The site on the Group 1 truncated hemoglobin from Shimazuella poses a mixed chemical problem: its helices present leucine, valine and methionine beside histidine and arginine, while an acidic N-terminal loop lies nearby. The binder is a nanobody (VHH), numbered sequentially rather than by an antibody scheme. All structures and binding effects here are computed, not measured, and may be mistaken.

Target: MEDESIYDSFGGEKTIAAIVHEFHHLLVTDEKLAHYFQDVNLNHLRIGQMTLLIIYLFGGPNRYHGKNMREIHKGLYISSEAYERAVTHFKKAMKKYNTPIRLMAKVEALLRGVKPHIVMK

Starting binder and first baseline: QVQLVESGGGSVQAGGSLRLSCAASGQTSRLYTLGWFRQAPGKEREGVAALTRFFGTTYYADSVKGRFTVSLDNAKNTVYLQMNSLKPEDTALYYCAAASRFGSPDRPFGDYNYWGQGTQVTVSA

Modelled complex:
């Protein structure tokens, strides 16, 4: 349906949570990105918060109560290259969970719209 | 489908204040940018203030910076425009608008999909 959110296209939160868990794994094991995730004791909390934030971004229920995306990324000086690596990892995570190509394209377009708001100029 | 309904317009003397409200209803979960536009008689519609829902980033036309504040109440799906230090030049029909995509920081008033009917603001000398 033309009014269907990305969240609804995934059929709810279960698959999204699995994708985000894999996405986090790919991020923390990427040598170019690992320095953003140095405190391994926060991994479980970070995965949970990231899942809630992604669900909200995808048009699902807003159960996220942490810092907004701008505040989370403030002071990290994320480069365009680092952001593009993250998008690639998200695509790999979606592929692992057999996400249809059309839905992957919608998610990628959304993540491209996010880029100007968090990447350092 | 999305519906936007403005309220809070009226008449005020220069130096006064008004707060506009815009209640959004329908499939609002995909609205990523919300904004206020205005159109004075005989002039083109112009962007006034915008807010990104997810980032909280705000943008303002130079003519209203420091005087107007845009804000969002997510629980009520309502965007507000607080207008202080009003001038006769602010007289216009004010429209609420929303986009189903993130706005660009370089063009924060482009590509809005949904529009309200407008609420009149009149500022007398």
């Amino acid at each position: 349906m033309e009014d269907e959110s990305i969240y609804d296209s995934f059929g709810g939160e279960k698959t999204i949570a699995a994708i985000v868990h894999e996405f986090h794994h790919l991020l923390v094991t990427d040598e170019k990105l690992a320095h953003y995730f140095q405190d391994v004791n926060l991994n479980h909390l970070r995965i949970g918060q990231m899942t809630l934030l992604i669900i909200y971004l995808f048009g699902g229920p807003n159960r996220y109560h942490g810092k907004n995306m701008r505040e989370i990324h403030k002071g990290l000086y994320i480069s365009s290259e680092a952001y593009e690596r993250a998008v690639t990892h998200f695509k790999k995570a979606m592929k692992k969970y057999n996400t249809p190509i059309r839905l992957m394209a919608k998610v990628e377009a959304l993540l491209r719209g996010v880029k100007p708001h968090i990447v350092m100029k | 489908q999305v519906q936007l309904v403005e309220s809070g317009g009226g008449s005020v003397q220069a130096g006064g204040s008004l707060r506009l409200s815009c209640a959004a209803s329908g499939q609002t979960s995909r609205l990523y940018t919300l904004g206020w536009f205005r159109q004075a008689p005989g002039k083109e519609r112009e962007g006034v203030a915008a807010l990104t829902r997810f980032f909280g980033t705000t943008y303002y036309a130079d003519s209203v910076k420091g005087r107007f504040t845009v804000s969002l109440d997510n629980a009520k799906n309502t965007v507000y425009l607080q207008m202080n230090s009003l001038k006769p030049e602010d007289t216009a029909l004010y429209y609420c608008a929303a986009a189903s995509r993130f706005g660009s920081p370089d063009r924060p008033f482009g590509d809005y999909n949904y529009w309200g009917q407008g609420t009149q603001v009149t500022v007398s000398a």

## Mutant 1

With Arg53Val + Phe54Trp, predicted affinity for the target falls sharply. In the baseline's CDR2, Phe54 rests against target Tyr56 and Leu57, while Arg53 only grazes that tyrosine. The mutant cannot be placed reliably. Tryptophan may be too bulky here, but neither change is tested alone.

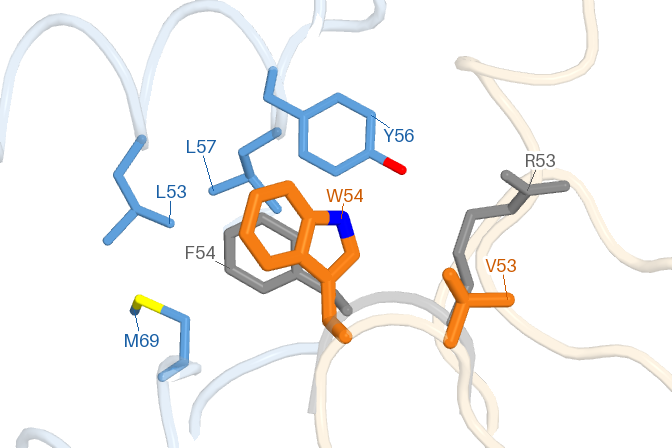
Arg53Val + Phe54Trp near target Leu53, Tyr56, Leu57 and Met69, with old side chains gray, new ones orange and target residues blue. Only one of the repeated predictions is pictured each time, with dashes for its possible hydrogen bonds; only those that persist from model to model count as bonds in the text.

## Mutant 2

Arg53Asn + Phe54Pro is predicted to be strongly affinity-reducing. No dependable complex emerges. Proline removes both a backbone NH and the aromatic ring facing target Tyr56 and Leu57, although losing binder Arg53 could also matter.

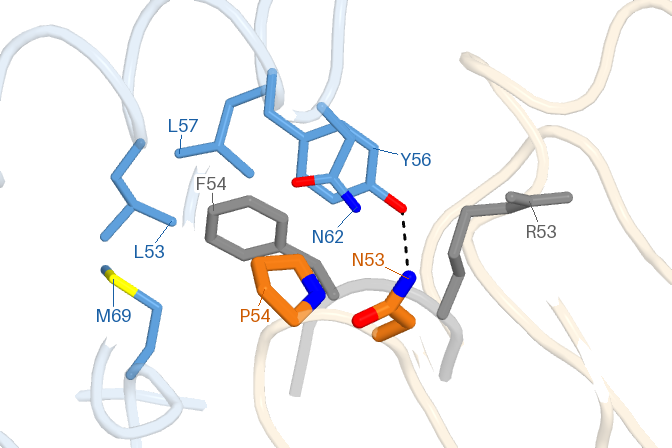
Arg53Asn + Phe54Pro beside target Tyr56, Leu57 and Met69.

## Mutant 3

Following Arg30Lys + Gly103Ser, the modelled complex is more stable. In CDR1, Arg30 hydrogen-bonds to the target's Glu2 backbone and touches its Asp3 and Ser5; lysine bonds to the Asp3 backbone instead. In CDR3, position 103 loses its backbone hydrogen bond to target His117, while binder Thr57 gains a bond to that histidine. These exchanges do not show which change helps. Both enter the baseline.

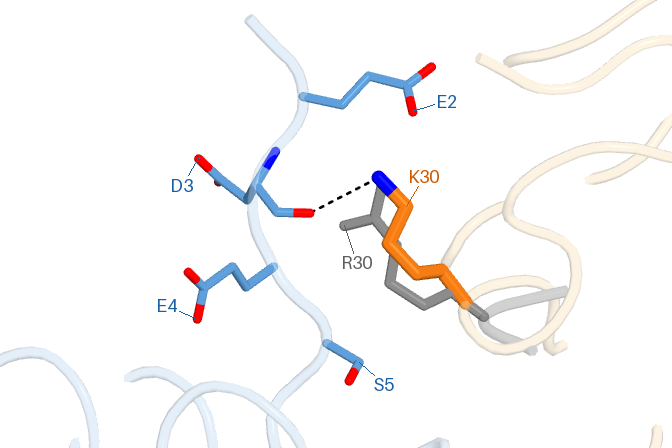
Arg30Lys beside target Glu2, Asp3, Glu4 and Ser5.

## Mutant 4

After Phe54Trp + Tyr59Thr, the binder is expected to bind far more loosely. Its placement becomes uncertain. Binder Tyr59 only brushes target His117 in the baseline, so suspicion falls, without proof, on enlarging the ring that meets target Tyr56 and Leu57.

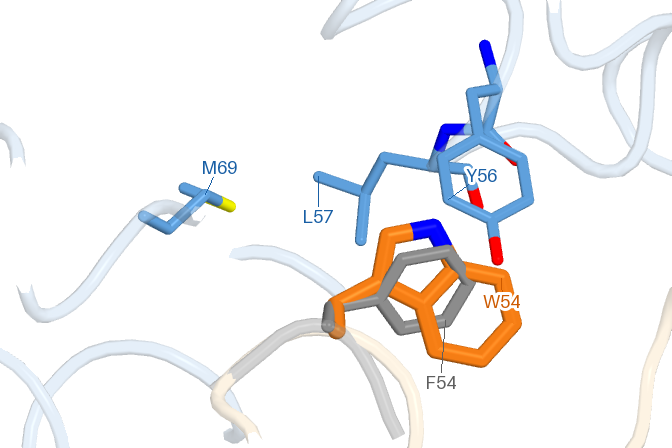
Phe54Trp beside target Tyr56, Leu57 and Met69.

## Mutant 5

With Ser29Phe, predicted affinity stays about where it was. The larger CDR1 side chain keeps contact with target Gly59 and also reaches Glu4 and Ser5, and the binder's Phe55 backbone bonds to target Asn68. However, binder Thr52 and Thr57 lose their hold on target His117, perhaps cancelling the gains. The baseline stands.

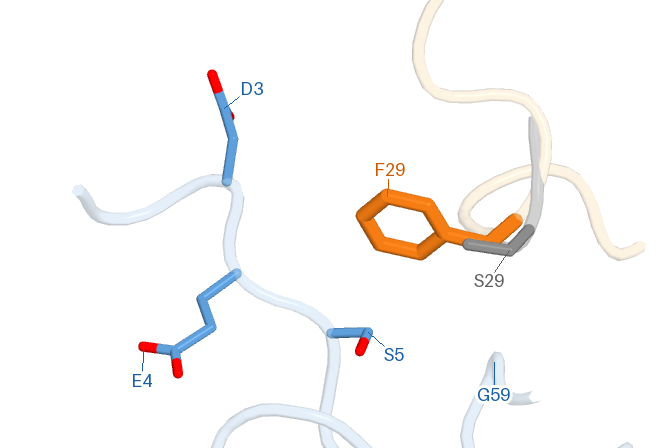
Ser29Phe beside target Asp3, Glu4, Ser5 and Gly59.

## Mutant 6

Ser29Phe + Gly56Glu is computed to be affinity-enhancing. Binder Phe29 adds target Ser5 to its Gly59 contact, and binder Phe54 reaches target Met69, though binder Thr57 loses its bond to target His117. Since Ser29Phe alone is neutral, Gly56Glu appears to make the difference. The glutamate only skims target Asn68 and Arg70, so it may act through CDR2 shape or loose charge attraction. Both changes are kept.

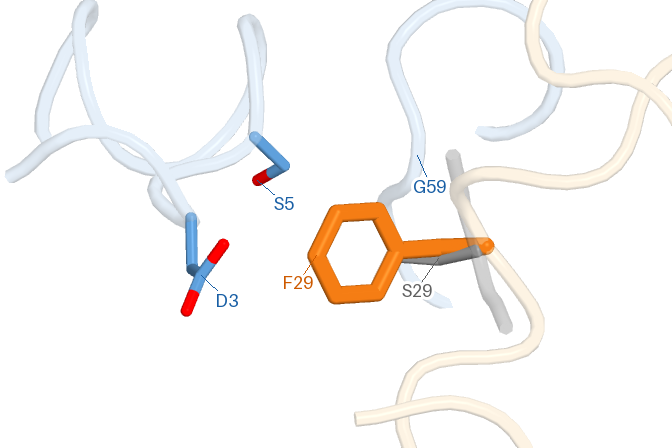
Ser29Phe beside target Asp3, Ser5 and Gly59.

## Mutant 7

Following Tyr32Val, the complex is predicted to be much less stable. In CDR1, Tyr32 hydrogen-bonds to the backbone of target Leu57 and lies against target Leu110. Valine has neither the hydroxyl nor the reach, which plausibly explains why no convincing binding mode remains.

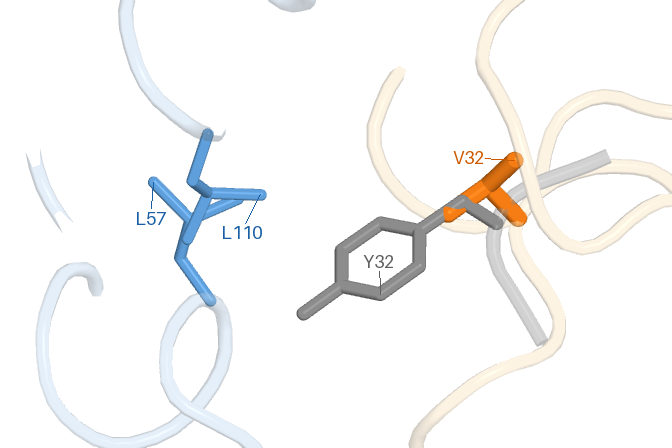
Tyr32Val beside target Leu57 and Leu110.

## Mutant 8

After Tyr59Leu + Phe102Tyr, predicted binding is far looser. In the baseline, CDR3's Phe102 nestles among target Leu57, Leu110, Gly113, Val114 and His117, whereas binder Tyr59 is peripheral. Burying a hydroxyl in that mostly nonpolar patch may be costly, but the mutant's structure is too uncertain to separate the changes.

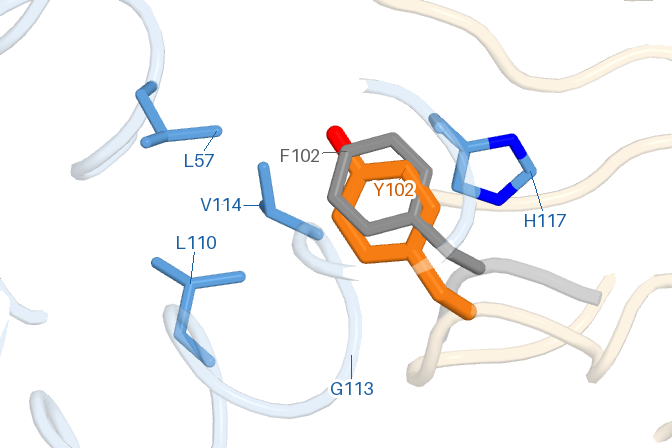
Phe102Tyr among target Leu57, Leu110, Gly113, Val114 and His117.

## Mutant 9

With Thr33Gly, computed affinity rises. Neither residue at this CDR1 position makes a lasting target contact, though binder Glu56 now settles against target Asn68. The effect is presumably indirect, with glycine perhaps letting neighboring loops adjust. The change joins the baseline.

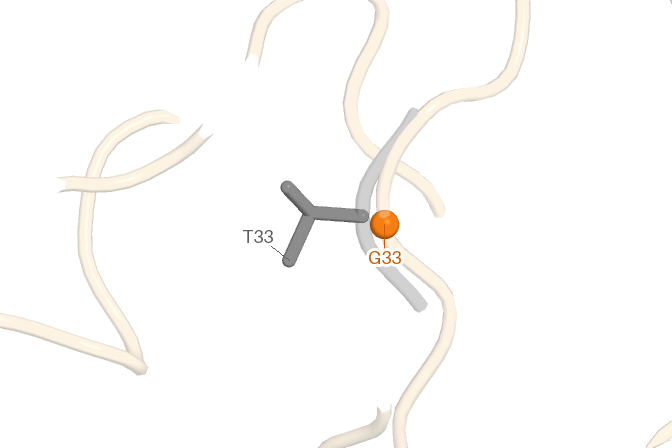
Thr33Gly, with no target residue close enough to draw.

## Mutant 10

Tyr59Ser + Pro105Leu is predicted to be strongly affinity-reducing. CDR3's Pro105 sits against target Pro116 and His117; leucine instead meets target Gly113 and bonds to the histidine through its backbone. Binder Ser59 makes no stable contact, and CDR1 loses interactions, including Lys30's salt bridge to target Asp3. Losing proline's rigidity may shift the binder, though either change could contribute.

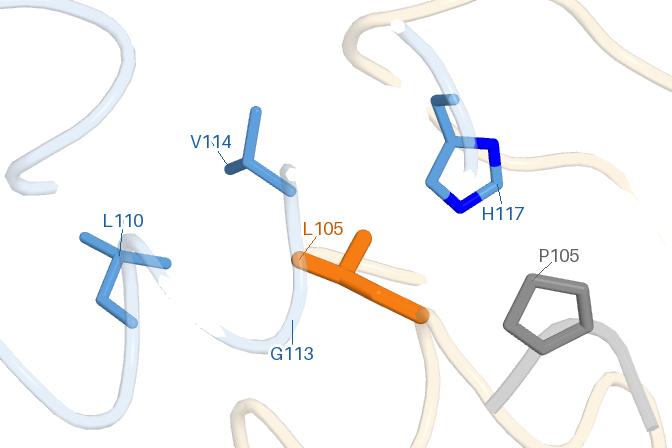
Pro105Leu near target Leu110, Gly113, Val114 and His117, with the old binder laid onto the new pose.

## Mutant 11

Following Phe54Gln + Glu56Gln, the modelled complex is much less stable. Binder Gln54 still touches target Tyr56 and Leu57 but loses the packing and backbone hydrogen bond with Met69. Binder position 56 releases target Asn68, and binder Phe55 trades its target Arg70 contacts for a backbone bond to that asparagine. Together, the changes seem to loosen CDR2's grip.

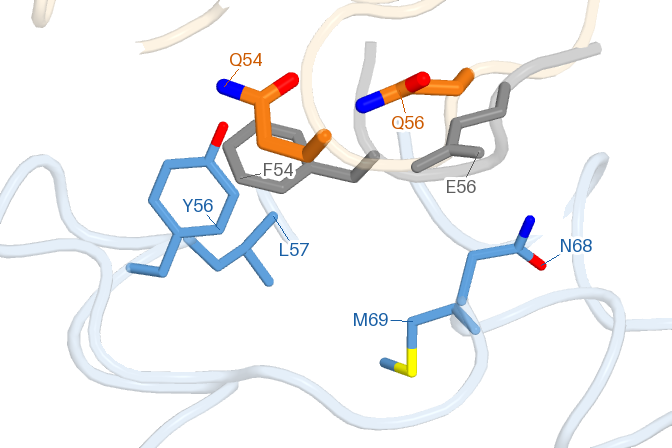
Phe54Gln + Glu56Gln beside target Tyr56, Leu57, Asn68 and Met69.

## Mutant 12

After Arg53Ile + Phe55Asp, the binder is expected to bind far more loosely. The baseline's Phe55 lies among target Met69, Arg70, His117 and Ile118. No trustworthy arrangement is found for the mutant. Aspartate probably cannot replace that broad packing and is costly to desolvate, although Arg53Ile may share the blame.

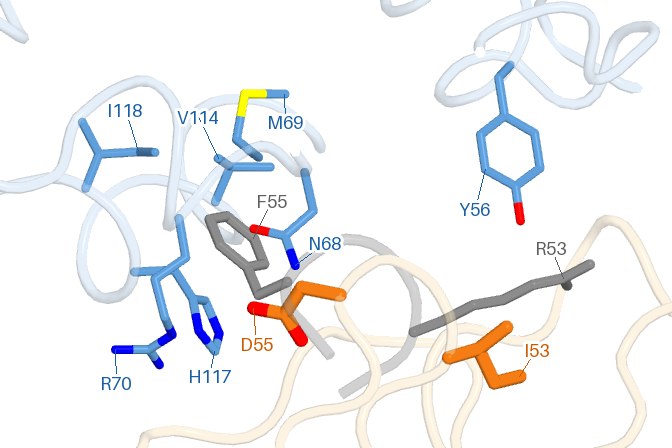
Arg53Ile + Phe55Asp near target Tyr56, Met69, Arg70, His117 and Ile118.

## Mutant 13

With Phe55Arg + Phe102Leu, predicted affinity drops steeply. Two binder rings disappear together, one from around target Met69 and Ile118, the other from around target Leu110 and Val114. Lost aromatic packing is a likely cause, but no reliable complex is available to show it.

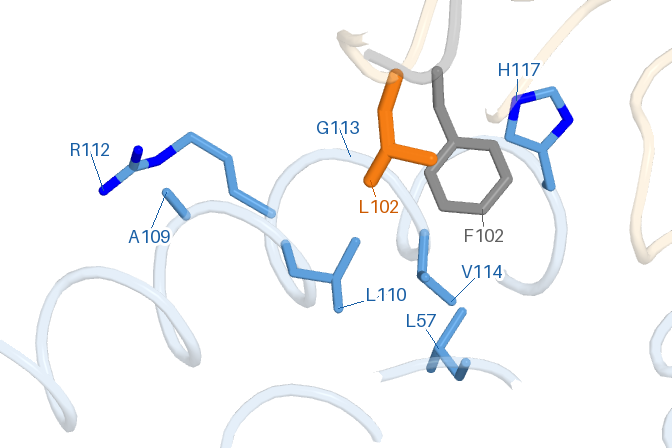
Phe102Leu near target Leu57, Leu110, Gly113 and Val114, with the mutant laid onto the earlier design's pose.

## Mutant 14

Asn113Asp is computed to be affinity-reducing. This CDR3 position has no persistent target contact before or after, yet CDR2 loses backbone hydrogen bonds to target Met69 and Arg70. The contacts do not explain how the new charge acts at a distance.

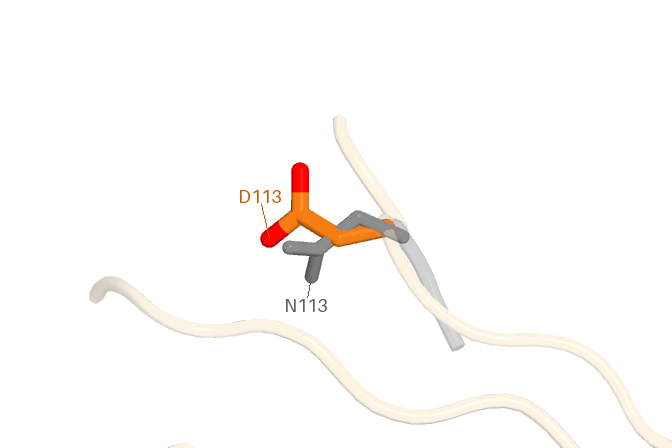
Asn113Asp, with no target residue close enough to draw.

## Mutant 15

Following Thr52Val + Asp111Asn, the predicted complex is more stable. In CDR2, swapping a hydroxyl for a methyl turns a glancing contact with target His117 into packing. Binder Thr57 also meets target Arg70, although some contacts disappear, including binder Phe54's backbone bond to target Met69. CDR3 position 111 stays off the interface, but removing its charge may contribute. Both changes are kept.

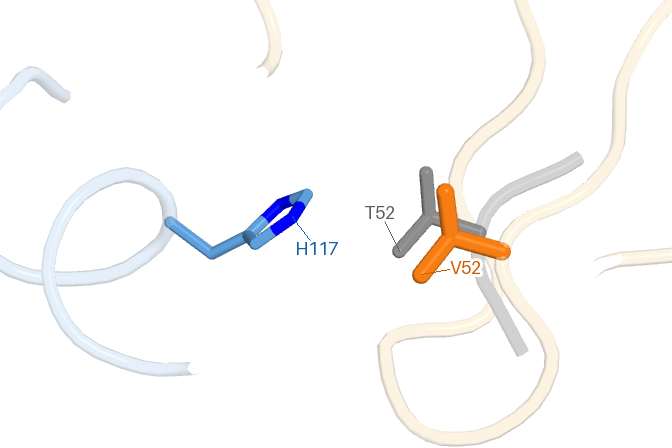
Thr52Val beside target His117.

## Mutant 16

After Gln27Tyr + Arg53Met, the binder is expected to bind more loosely. Binder position 27 loses target Asp3, and binder Phe29 leaves target Glu4, Ser5 and Gly59, despite new packing by binder Lys30. Binder Met53, like arginine, hardly reaches target Tyr56. This suggests a displaced CDR1, without isolating either change.

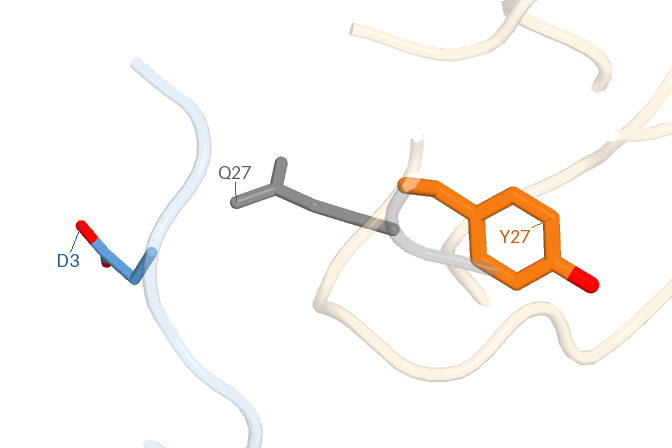
Gln27Tyr near target Asp3.

## The resulting design

Mutant 15 is the best overall, with predicted binding far better than the start's. It carries Ser29Phe + Arg30Lys + Thr33Gly + Thr52Val + Gly56Glu + Gly103Ser + Asp111Asn, and its interface is modelled with confidence.

Final binder: QVQLVESGGGSVQAGGSLRLSCAASGQTFKLYGLGWFRQAPGKEREGVAALVRFFETTYYADSVKGRFTVSLDNAKNTVYLQMNSLKPEDTALYYCAAASRFSSPDRPFGNYNYWGQGTQVTVSA

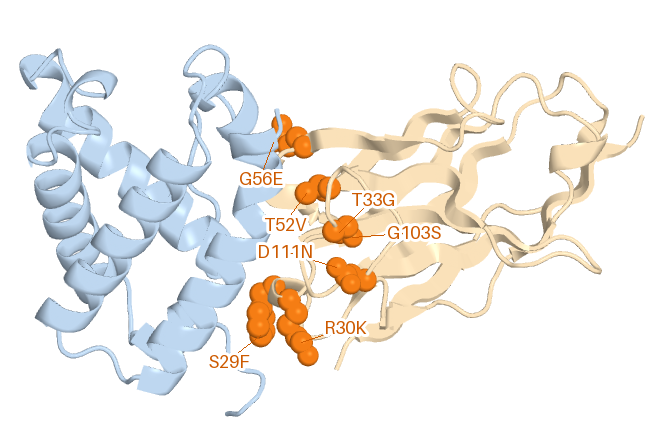
The final complex, with the target pale blue, the binder pale orange and side chains that differ from the start as orange spheres.

## What this target wants

The predictions favor an aromatic core on the binder: Tyr32 bonding to the target's Leu57 backbone, Phe54 against target Leu53, Tyr56, Leu57 and Met69, Phe55 against target Met69, Val114, His117 and Ile118, and Phe102 against target Leu57, Leu110, Gly113 and Val114. Of these four, only Tyr32 is tested alone.

Around target His117, they favor compact binder residues: Val52 and Pro105 for packing, and Ser103 with its backbone hydrogen bond. They also favor glycine at binder position 33, glutamate at 56, and a CDR1 that stays against the target's N-terminal loop.

They argue against shortening binder Tyr32 or putting aspartate at binder position 113. On the weaker evidence of paired changes, they also discourage replacing binder Gln27, Arg53, Tyr59 or Pro105, and making the three core phenylalanines larger, smaller or more polar.